The target is a bacterial DUF1428 domain-containing protein.

Target sequence: MAKYVDGFVLVVPNDKTEEYKKMAELGRDTWMKHGALEYYETRGDDLVPQDMGGVSARSFTEMAGATAEDNVWFSFIFFQSKEHRDAVNAKVMEEMNQQMAEQEGMPMPFDMKKMAYGGFQVEVDG

Starting nanobody (VHH), numbered sequentially along the chain: DVQLVESGGGLVQAGGSLRLSCAASGFTDIAIMPYWGRQAPGKGREWVSGIMIFNGIKAYASSVKGRFTISRDNAKNTLYLQMNNLKPEDTALYYCARLDVDEDNRLITYWGQGTQVTVSS

Predicted starting complex, target first:
Amino acid sequence: MAKYVDGFVLVVPNDKTEEYKKMAELGRDTWMKHGALEYYETRGDDLVPQDMGGVSARSFTEMAGATAEDNVWFSFIFFQSKEHRDAVNAKVMEEMNQQMAEQEGMPMPFDMKKMAYGGFQVEVDG
Amino acid sequence: DVQLVESGGGLVQAGGSLRLSCAASGFTDIAIMPYWGRQAPGKGREWVSGIMIFNGIKAYASSVKGRFTISRDNAKNTLYLQMNNLKPEDTALYYCARLDVDEDNRLITYWGQGTQVTVSS
């Protein structure tokens, strides 16, 4: 039963969607290999809040600093506990380092400076 | 413009300890992963230890786990490697490195010049 989640908010240029999906599939394979419980990459679809007489909710687009040329991805990885998450991430980090020389100069399909990341304790599940 | 400078290397007896430092300057962004590597004479480069910045998780090569400890002082932008119970096979040029992205959002690694560690038997 998952009790901990790593969450990501990413800004992906619209014309980089397929490139990002390929990177996300490699990420999925790597995290799942090392013991993550579930892995999701979700692309923004319905992110424009209704204007209700000049009052509206904050949007993911505004919070992430995305533009009309971008989309927001909300992605998350499930773990048994924070301890499990830390152990899995350490193994992922070691594996990814073994590949870094082959990645020099590769363009990232999302803006690293706009990425948000954090760990979340599950307080309510269903 | 950007610079990584290692210090703290030297000659030490087997079983001894050393603490390496890596001062970073000129960087305007936060690294993806600062790390230590090493290169023994006639060998390829070996990754030793790193810290993933966005979650603070530390990882170690199996050859050093339990003997080496990586740490970072964010206020000083300095990366450390505490090396305990040193063995002759730890003899190498130790360098710090910084996995990052450049201004075009491309993966890049910045390297220091290295500091020599020699462990005598």
């Amino acid at each position: 039963m998952a009790k901990y989640v790593d969450g990501f908010v990413l800004v992906v240029p619209n014309d980089k969607t397929e490139e990002y999906k390929k990177m996300a599939e490699l990420g999925r394979d790597t995290w799942m290999k090392h013991g993550a419980l579930e892995y999701y990459e979700t692309r923004g679809d319905d992110l424009v809040p209704q204007d209700m007489g000049g009052v509206s909710a904050r949007s993911f687009t505004e919070m992430a600093g995305a533009t009309a040329e971008d989309n927001v991805w909300f992605s998350f990885i499930f773990f048994q506990s924070k301890e499990h998450r830390d152990a899995v991430n350490a193994k992922v980090m070691e594996e990814m380092n073994q590949q870094m020389a082959e990645q020099e100069g590769m363009p990232m399909p999302f803006d690293m400076k706009k990425m948000a990341y954090g760990g979340f304790q599950v307080e309510v599940d269903g | 413009d950007v610079q990584l400078v290692e210090s703290g290397g030297g000659l030490v007896q087997a079983g001894g300890s050393l603490r390496l430092s890596c001062a970073a300057s000129g960087f305007t962004d936060i690294a993806i992963m600062p790390y230590w590597g090493r290169q023994a004479p006639g060998k390829g480069r070996e990754w030793v230890s790193g810290i993933m910045i966005f979650n603070g998780i530390k990882a170690y090569a199996s050859s050093v786990k339990g003997r080496f400890t990586i740490s970072r002082d964010n206020a000083k932008n300095t990366l450390y490697l505490q090396m305990n119970n040193l063995k002759p096979e730890d003899t190498a040029l130790y360098y710090c490195a910084r996995l990052d992205v450049d201004e075009d959002n491309r993966l890049i690694t910045y390297w220091g010049q290295g500091t020599q560690v020699t462990v005598s038997s």

All the structures and outcomes described here are computed predictions, and none has been measured in an experiment.

The first trial makes the substitution Ile57Thr in the binder's CDR2, and it is predicted to be neutral. Isoleucine lies against Arg85, Asp86, Asn89 and Ala90 on a target helix, while the smaller, more polar threonine reaches only Asn89. Elsewhere, the target's Lys113 gains a salt bridge with binder Asp100 and a contact with binder Val101, but also comes near the like charge of binder Arg98. These gains and losses may cancel, and the starting design remains the running best.

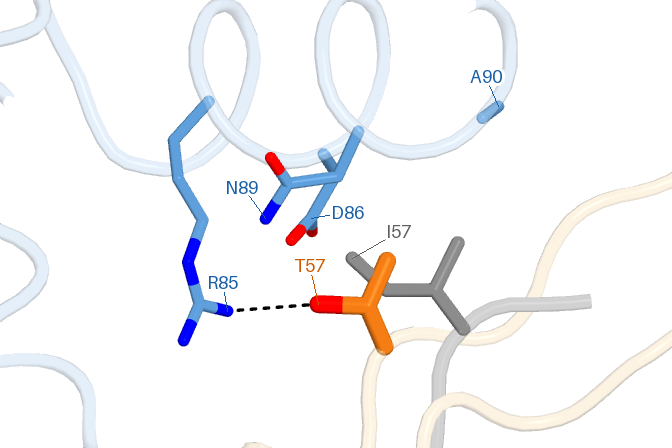
Ile57Thr, with the old side chain in gray, the new one in orange, and target residues Arg85, Asp86, Asn89 and Ala90 in blue. In every panel, a dashed line is a polar contact in that particular model; a bond that most other predictions lack is treated as absent in the text.

Pairing Ile57Trp with Val101Ile in CDR3 gives a design that scores below the running best. Tryptophan keeps the target's Arg85 and Asn89 and reaches Tyr117, but gives up Asp86 and Ala90. Binder Ile101 adds the target's Met108 to an existing contact with Met112. The bulky ring may fit the helix less well than isoleucine does, though the two effects cannot be separated. Neither substitution is kept.

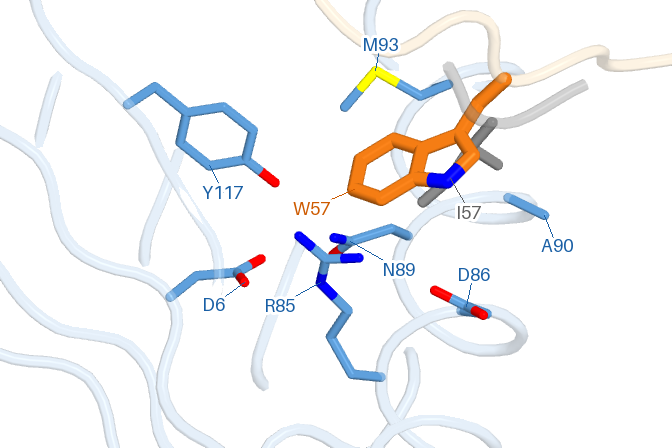
Ile57Trp among target residues including Arg85, Asp86, Asn89, Ala90 and Tyr117.

Ala59Lys, in CDR2, is predicted to be strongly deleterious and is dropped. The alanine's methyl group rests against Ala90 and Met93 of the target helix. The lysine variant cannot be placed reliably on the target, so there are no new contacts to read. Plausibly, a long, charged side chain has no room in this close, nonpolar spot.

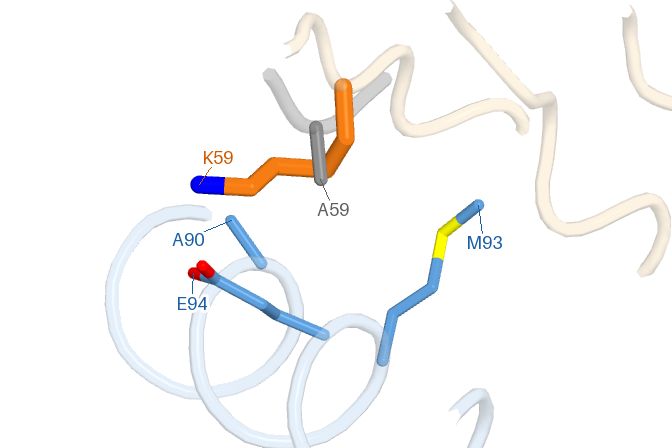
Ala59Lys beside the target's Ala90, Met93 and Glu94.

With Asn55Ser, also in CDR2, the design scores level with the running best. Asparagine both touches and hydrogen-bonds to Tyr117, on a target strand. The shorter serine keeps the contact without the bond, and binder Ile57 slips off the target's Ala90. Those losses seem to cost little in this background, and the running best stays as it is.

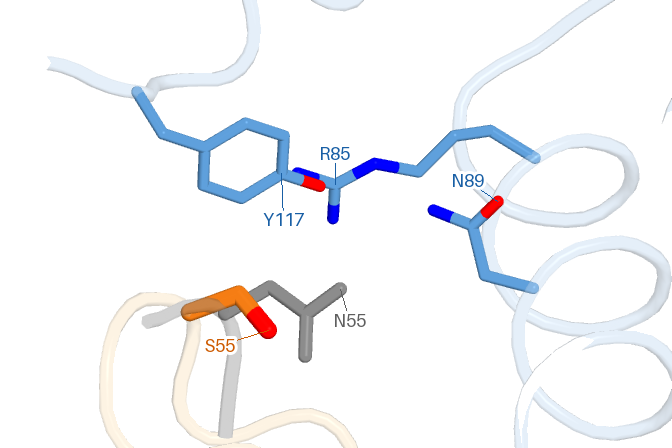
Asn55Ser with the target's Arg85, Asn89 and Tyr117.

At the neighboring CDR2 position, Phe54Ile is predicted to be beneficial. Both side chains lean on the target's Tyr117, so that contact does not require an aromatic partner. Elsewhere, binder Ile30 now meets the target's Lys113, and binder Ile57 reaches the target's Met93. The more compact side chain may let the loops settle more closely against the surface. Ile54 is carried forward in the new running best.

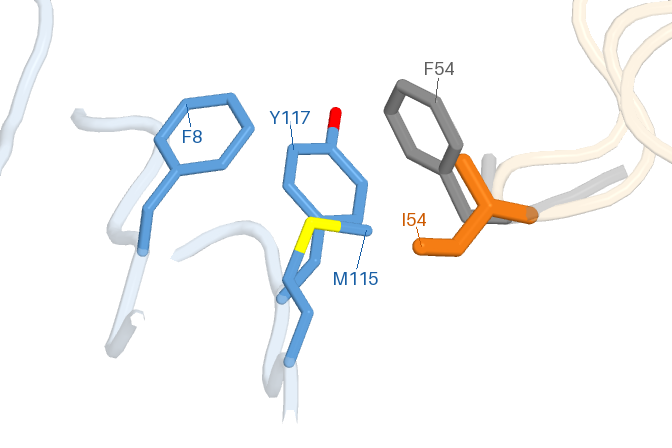
Phe54Ile near the target's Phe8, Met115 and Tyr117.

The next trial returns to Ile57Thr, now with Ile54 in place, and the result is expected to be a weaker binder. Threonine holds on to the target's Asn89, Ala90 and Met93 but loses Arg85 and Asp86. Binder Met33 and Tyr35 gain contact with the target's Met100, and binder Ile30 trades packing against the target's Lys113 for a backbone hydrogen bond. Isoleucine's wider coverage of the helix may matter more in this background than in the starting one, and Ile57 stays.

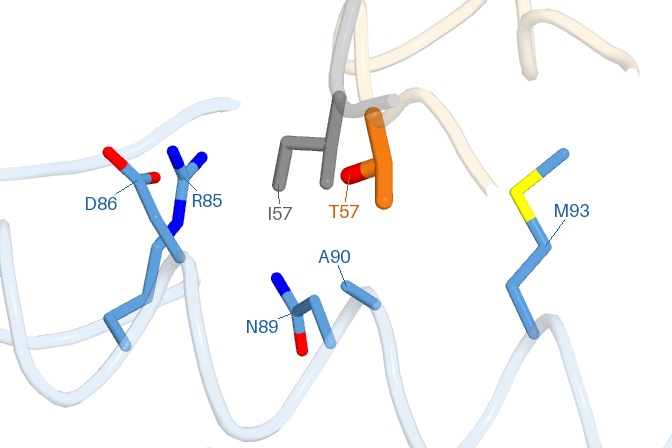
Ile57Thr alongside the target's Arg85, Asp86, Asn89, Ala90 and Met93.

Together, Met52Asp in CDR2 and Asn105Ile in CDR3 are predicted to be neutral. Aspartate touches the target's Met93, as methionine does. Isoleucine preserves the backbone-to-backbone hydrogen bond with the target's Met108 and packs against that residue, but it cannot make asparagine's side-chain bonds to the backbone of Met108, Phe110 and Met112. Among other shifts, binder Asp29 gains a salt bridge to the target's Lys113, and binder Asn55 loses its bond to the target's Tyr117. The even result could hide opposing effects, and the pair is not adopted.

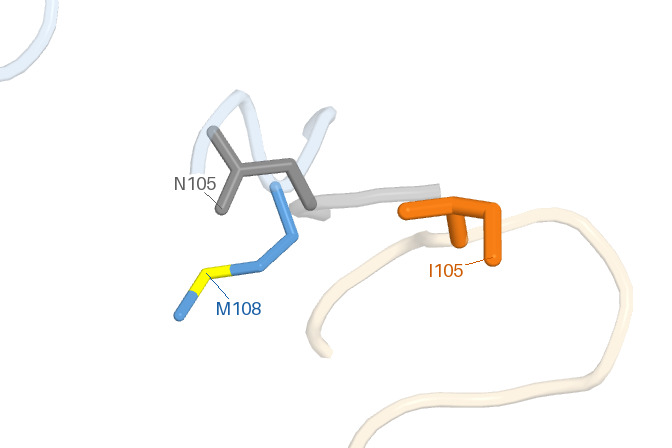
Asn105Ile beside the target's Met108, with the old binder overlaid on the new pose.

A design with Val101Tyr and Thr109Ile, both in CDR3, scores far below the running best. Tyrosine adds the target's Met108 to valine's contact with Met112. Isoleucine lies against the target's Met100, Ala101 and Glu104 and keeps a backbone hydrogen bond to Glu104, but the bond from threonine's hydroxyl is gone. Binder Leu107 also loses the target's Met108. Crowding by the tyrosine or a nonpolar group beside the glutamate's charge could be responsible, and both substitutions are discarded.

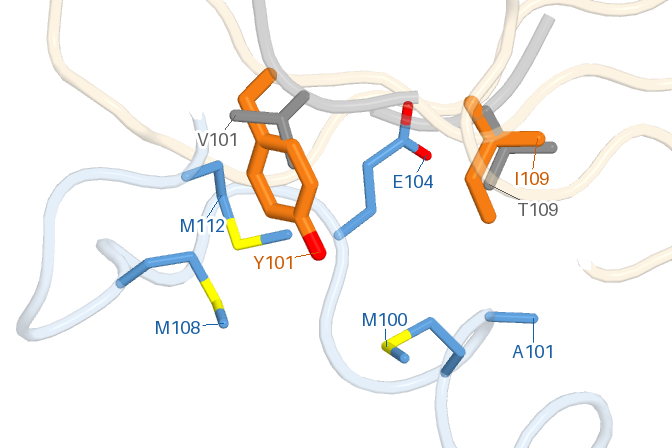
Thr109Ile and Val101Tyr with the target's Met100, Ala101, Glu104, Met108 and Met112.

Combining Ile30Tyr in CDR1 with Ala59Val in CDR2 is expected to give a much weaker binder. Tyrosine forms hydrogen bonds with the target's Lys113 but loses isoleucine's contact with Met112. Valine touches the same target residues as alanine, Ala90 and Met93, while nearby the binder's Asn55 loses its bond to the target's Tyr117 and binder Ile57 leaves the target's Asp86. Extra bulk at position 59 may push CDR2 out of place, which would fit the lysine result, although the tyrosine could contribute. Neither is retained.

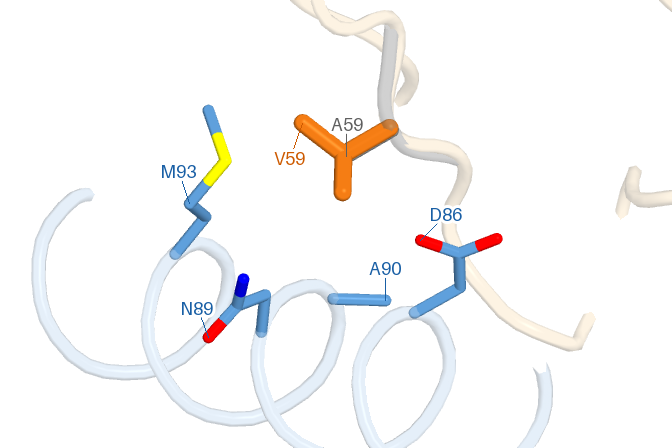
Ala59Val with the target's Asp86, Asn89, Ala90 and Met93, the old binder superimposed on the new pose.

Asn55Ser, tried again on the design carrying Ile54, is predicted to be deleterious. As before, serine touches the target's Tyr117 without hydrogen-bonding to it. This time binder Ile57 also loses the target's Asp86 and Met93. The asparagine's bond may do more to steady CDR2 once its neighbor is isoleucine, and Asn55 remains.

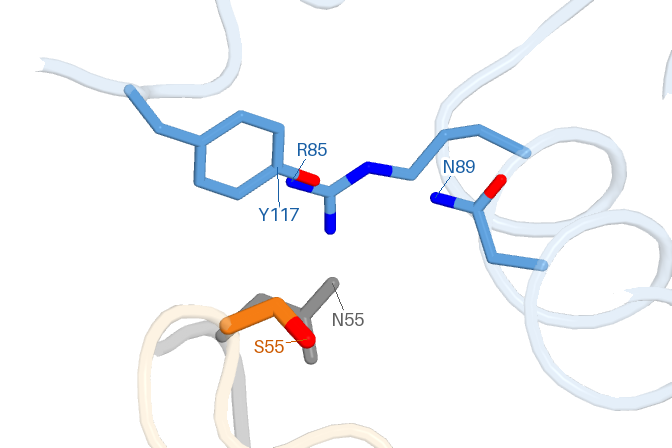
Asn55Ser shown against target residues Arg85, Asn89 and Tyr117.

In CDR3, Asn105Arg scores below the running best and is set aside. Arginine keeps the backbone pairing with the target's Met108 and forms a salt bridge with Asp111, but gives up the side-chain bonds to the target's backbone. Binder Val101 also shifts from the target's Met112 to Met108. The lost bonds are probably not the whole explanation, since the design with Ile105 lacks them too and holds level. Fitting a long, charged side chain against this loop may cost more than the salt bridge returns.

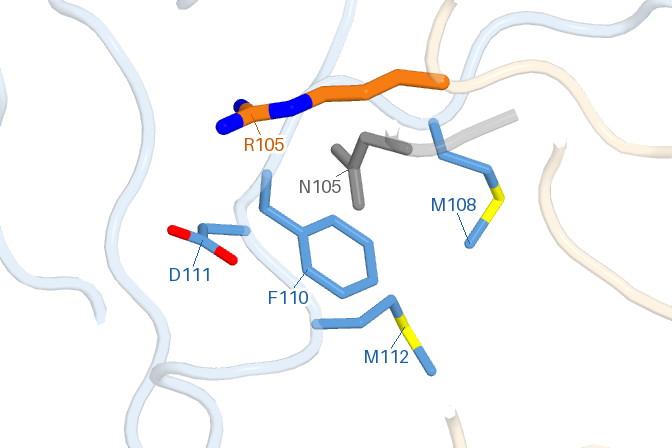
Asn105Arg next to the target's Met108, Phe110, Asp111 and Met112.

The CDR1 substitution Ala31Ile is expected to make a stronger binder, and it joins the running best. Neither side chain makes lasting contact with the target, so direct contacts do not explain the result. The gains appear elsewhere: the binder's framework residue Trp47 meets the target's Met93, and binder Val101 and Asn105 pack against the target's Met108. An indirect effect on loop shape is one possibility.

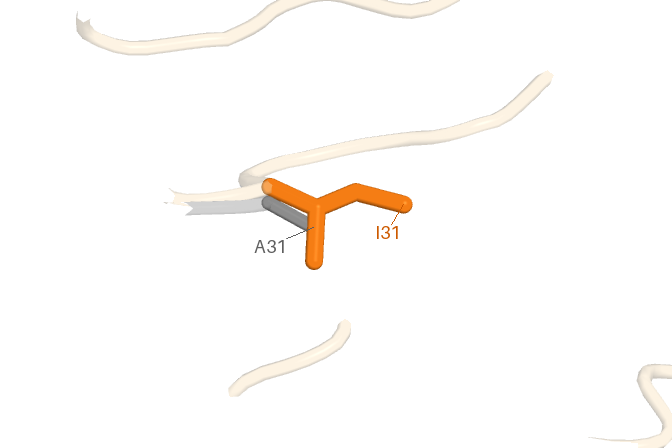
Ala31Ile, with no target residue near enough to be drawn.

Leu99His and Asp100Ala, made together in CDR3, score above the running best. Leucine touches only the target's Met100, whereas histidine spans Asn97, Met100 and Ala101 and hydrogen-bonds to Asn97. Binder position 100 has no persistent target contact before or after. Binder Ile32 and Met33 also gain the target's Met100, though some contacts elsewhere are lost. A ring that can both pack and hydrogen-bond seems suited to this partly polar stretch of helix, but removing the aspartate's charge may matter too. Both substitutions are carried forward.

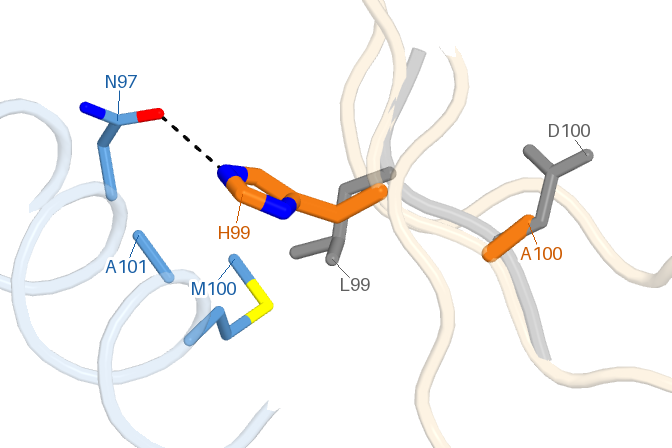
Leu99His and Asp100Ala with the target's Asn97, Met100 and Ala101.

Back in CDR2, Ala59Ile is predicted to be strongly deleterious. Isoleucine adds the target's Glu94 to alanine's contacts with Ala90 and Met93. However, binder Met33 and Trp47 both lose the target's Met93, and Met33 also parts from the target's Met100. As with lysine and valine, the likely problem is size, with the larger side chain propping its neighbors away from the helix. Ala59 stays.

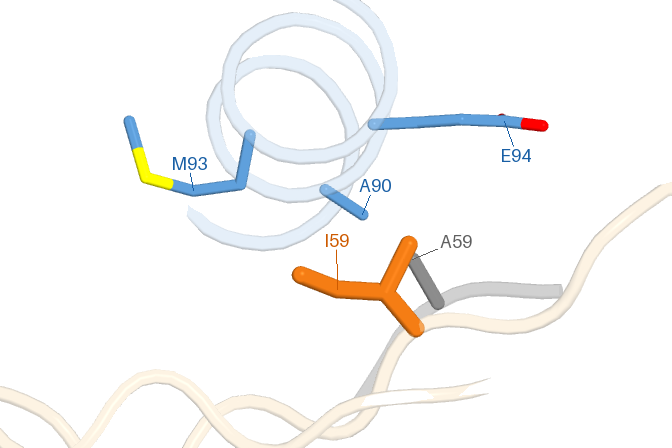
Ala59Ile facing the target's Ala90, Met93 and Glu94.

Tyr35His, in CDR1, scores about the same as the running best. Tyrosine rests against the target's Asn97, and histidine hydrogen-bonds to it instead. The two ways of meeting this amide appear roughly equivalent, and the tyrosine is kept.

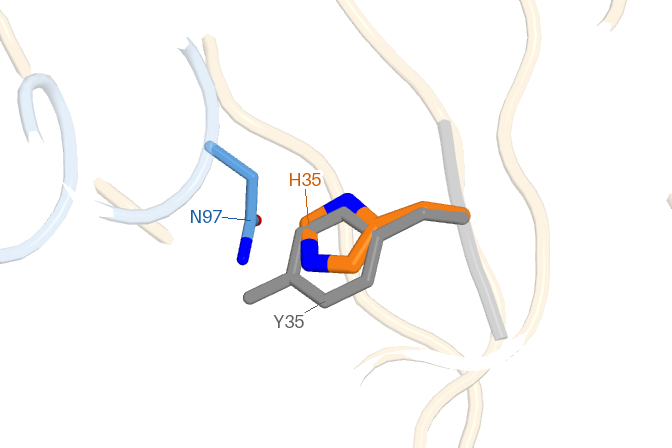
Tyr35His beside the target's Asn97.

Met52Trp, in CDR2, is predicted to be neutral. Methionine lies along the target's Asn89, Met93 and Met96. Tryptophan keeps these, adds Val92 and Met100, and donates a hydrogen bond to the backbone of Asn89. There seems to be room for a large ring here, but the contacts do not explain why it brings no gain. The running best keeps Met52.

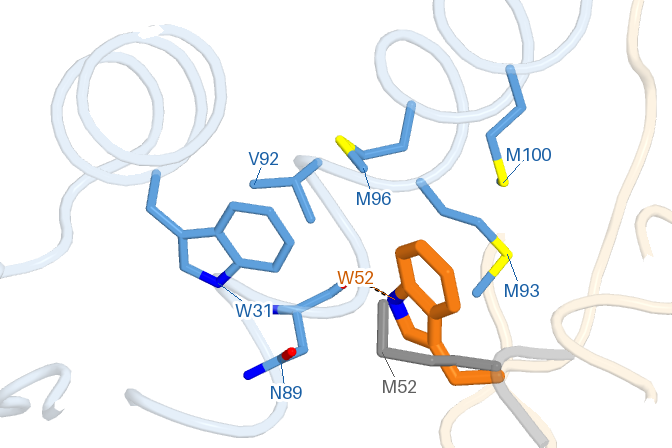
Met52Trp among the target's Trp31, Asn89, Val92, Met93, Met96 and Met100.

The best design overall carries Ala31Ile, Phe54Ile, Leu99His and Asp100Ala. It scores far above the starting design, and its interface is predicted with confidence.

Final sequence: DVQLVESGGGLVQAGGSLRLSCAASGFTDIIIMPYWGRQAPGKGREWVSGIMIINGIKAYASSVKGRFTISRDNAKNTLYLQMNNLKPEDTALYYCARHAVDEDNRLITYWGQGTQVTVSS

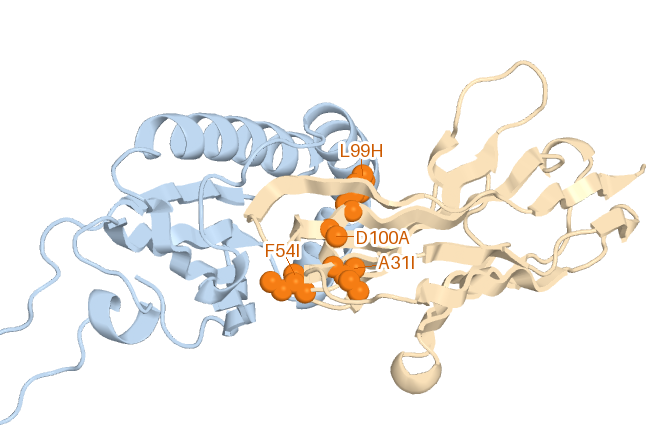
The whole final complex, with the target in pale blue, the binder in pale orange, and the side chains that differ from the start as orange spheres.

For this target, the predictions favor a binder that lays a closely fitting, mostly nonpolar surface along the helical stretch from Arg85 to Ala101. Binder Met33, Trp47, Met52 and Ala59 gather around the target's Met93, and binder Ile57 covers the turns before it. Position 59 shows the clearest preference: it should stay small, since every design with lysine, valine or isoleucine there scores far lower. At position 57, isoleucine matches or beats threonine, and the design with tryptophan scores lower. Position 52 is more permissive, accepting tryptophan and, in a paired substitution, aspartate.

At the target's Tyr117, the predictions favor isoleucine over phenylalanine at binder position 54, with a hydrogen-bonding asparagine beside it at 55. Around the target's Asn97, they favor rings with polar groups: tyrosine or histidine at binder position 35, and histidine at 99 together with alanine at 100. Isoleucine is preferred to alanine at binder position 31, even without steady target contact.

Along the target's loop from Glu104 to Phe110, the modelled interface rests largely on hydrogen bonds involving backbone atoms, made by binder Asn105, Arg106, Leu107 and Thr109, while binder Val101 packs against the target's Met108 and Met112. Here the predictions advise against arginine at 105 and against combining tyrosine at 101 with isoleucine at 109. Across the site, they favor preserving the fit of neighboring residues over adding bulk or charge for the sake of another contact.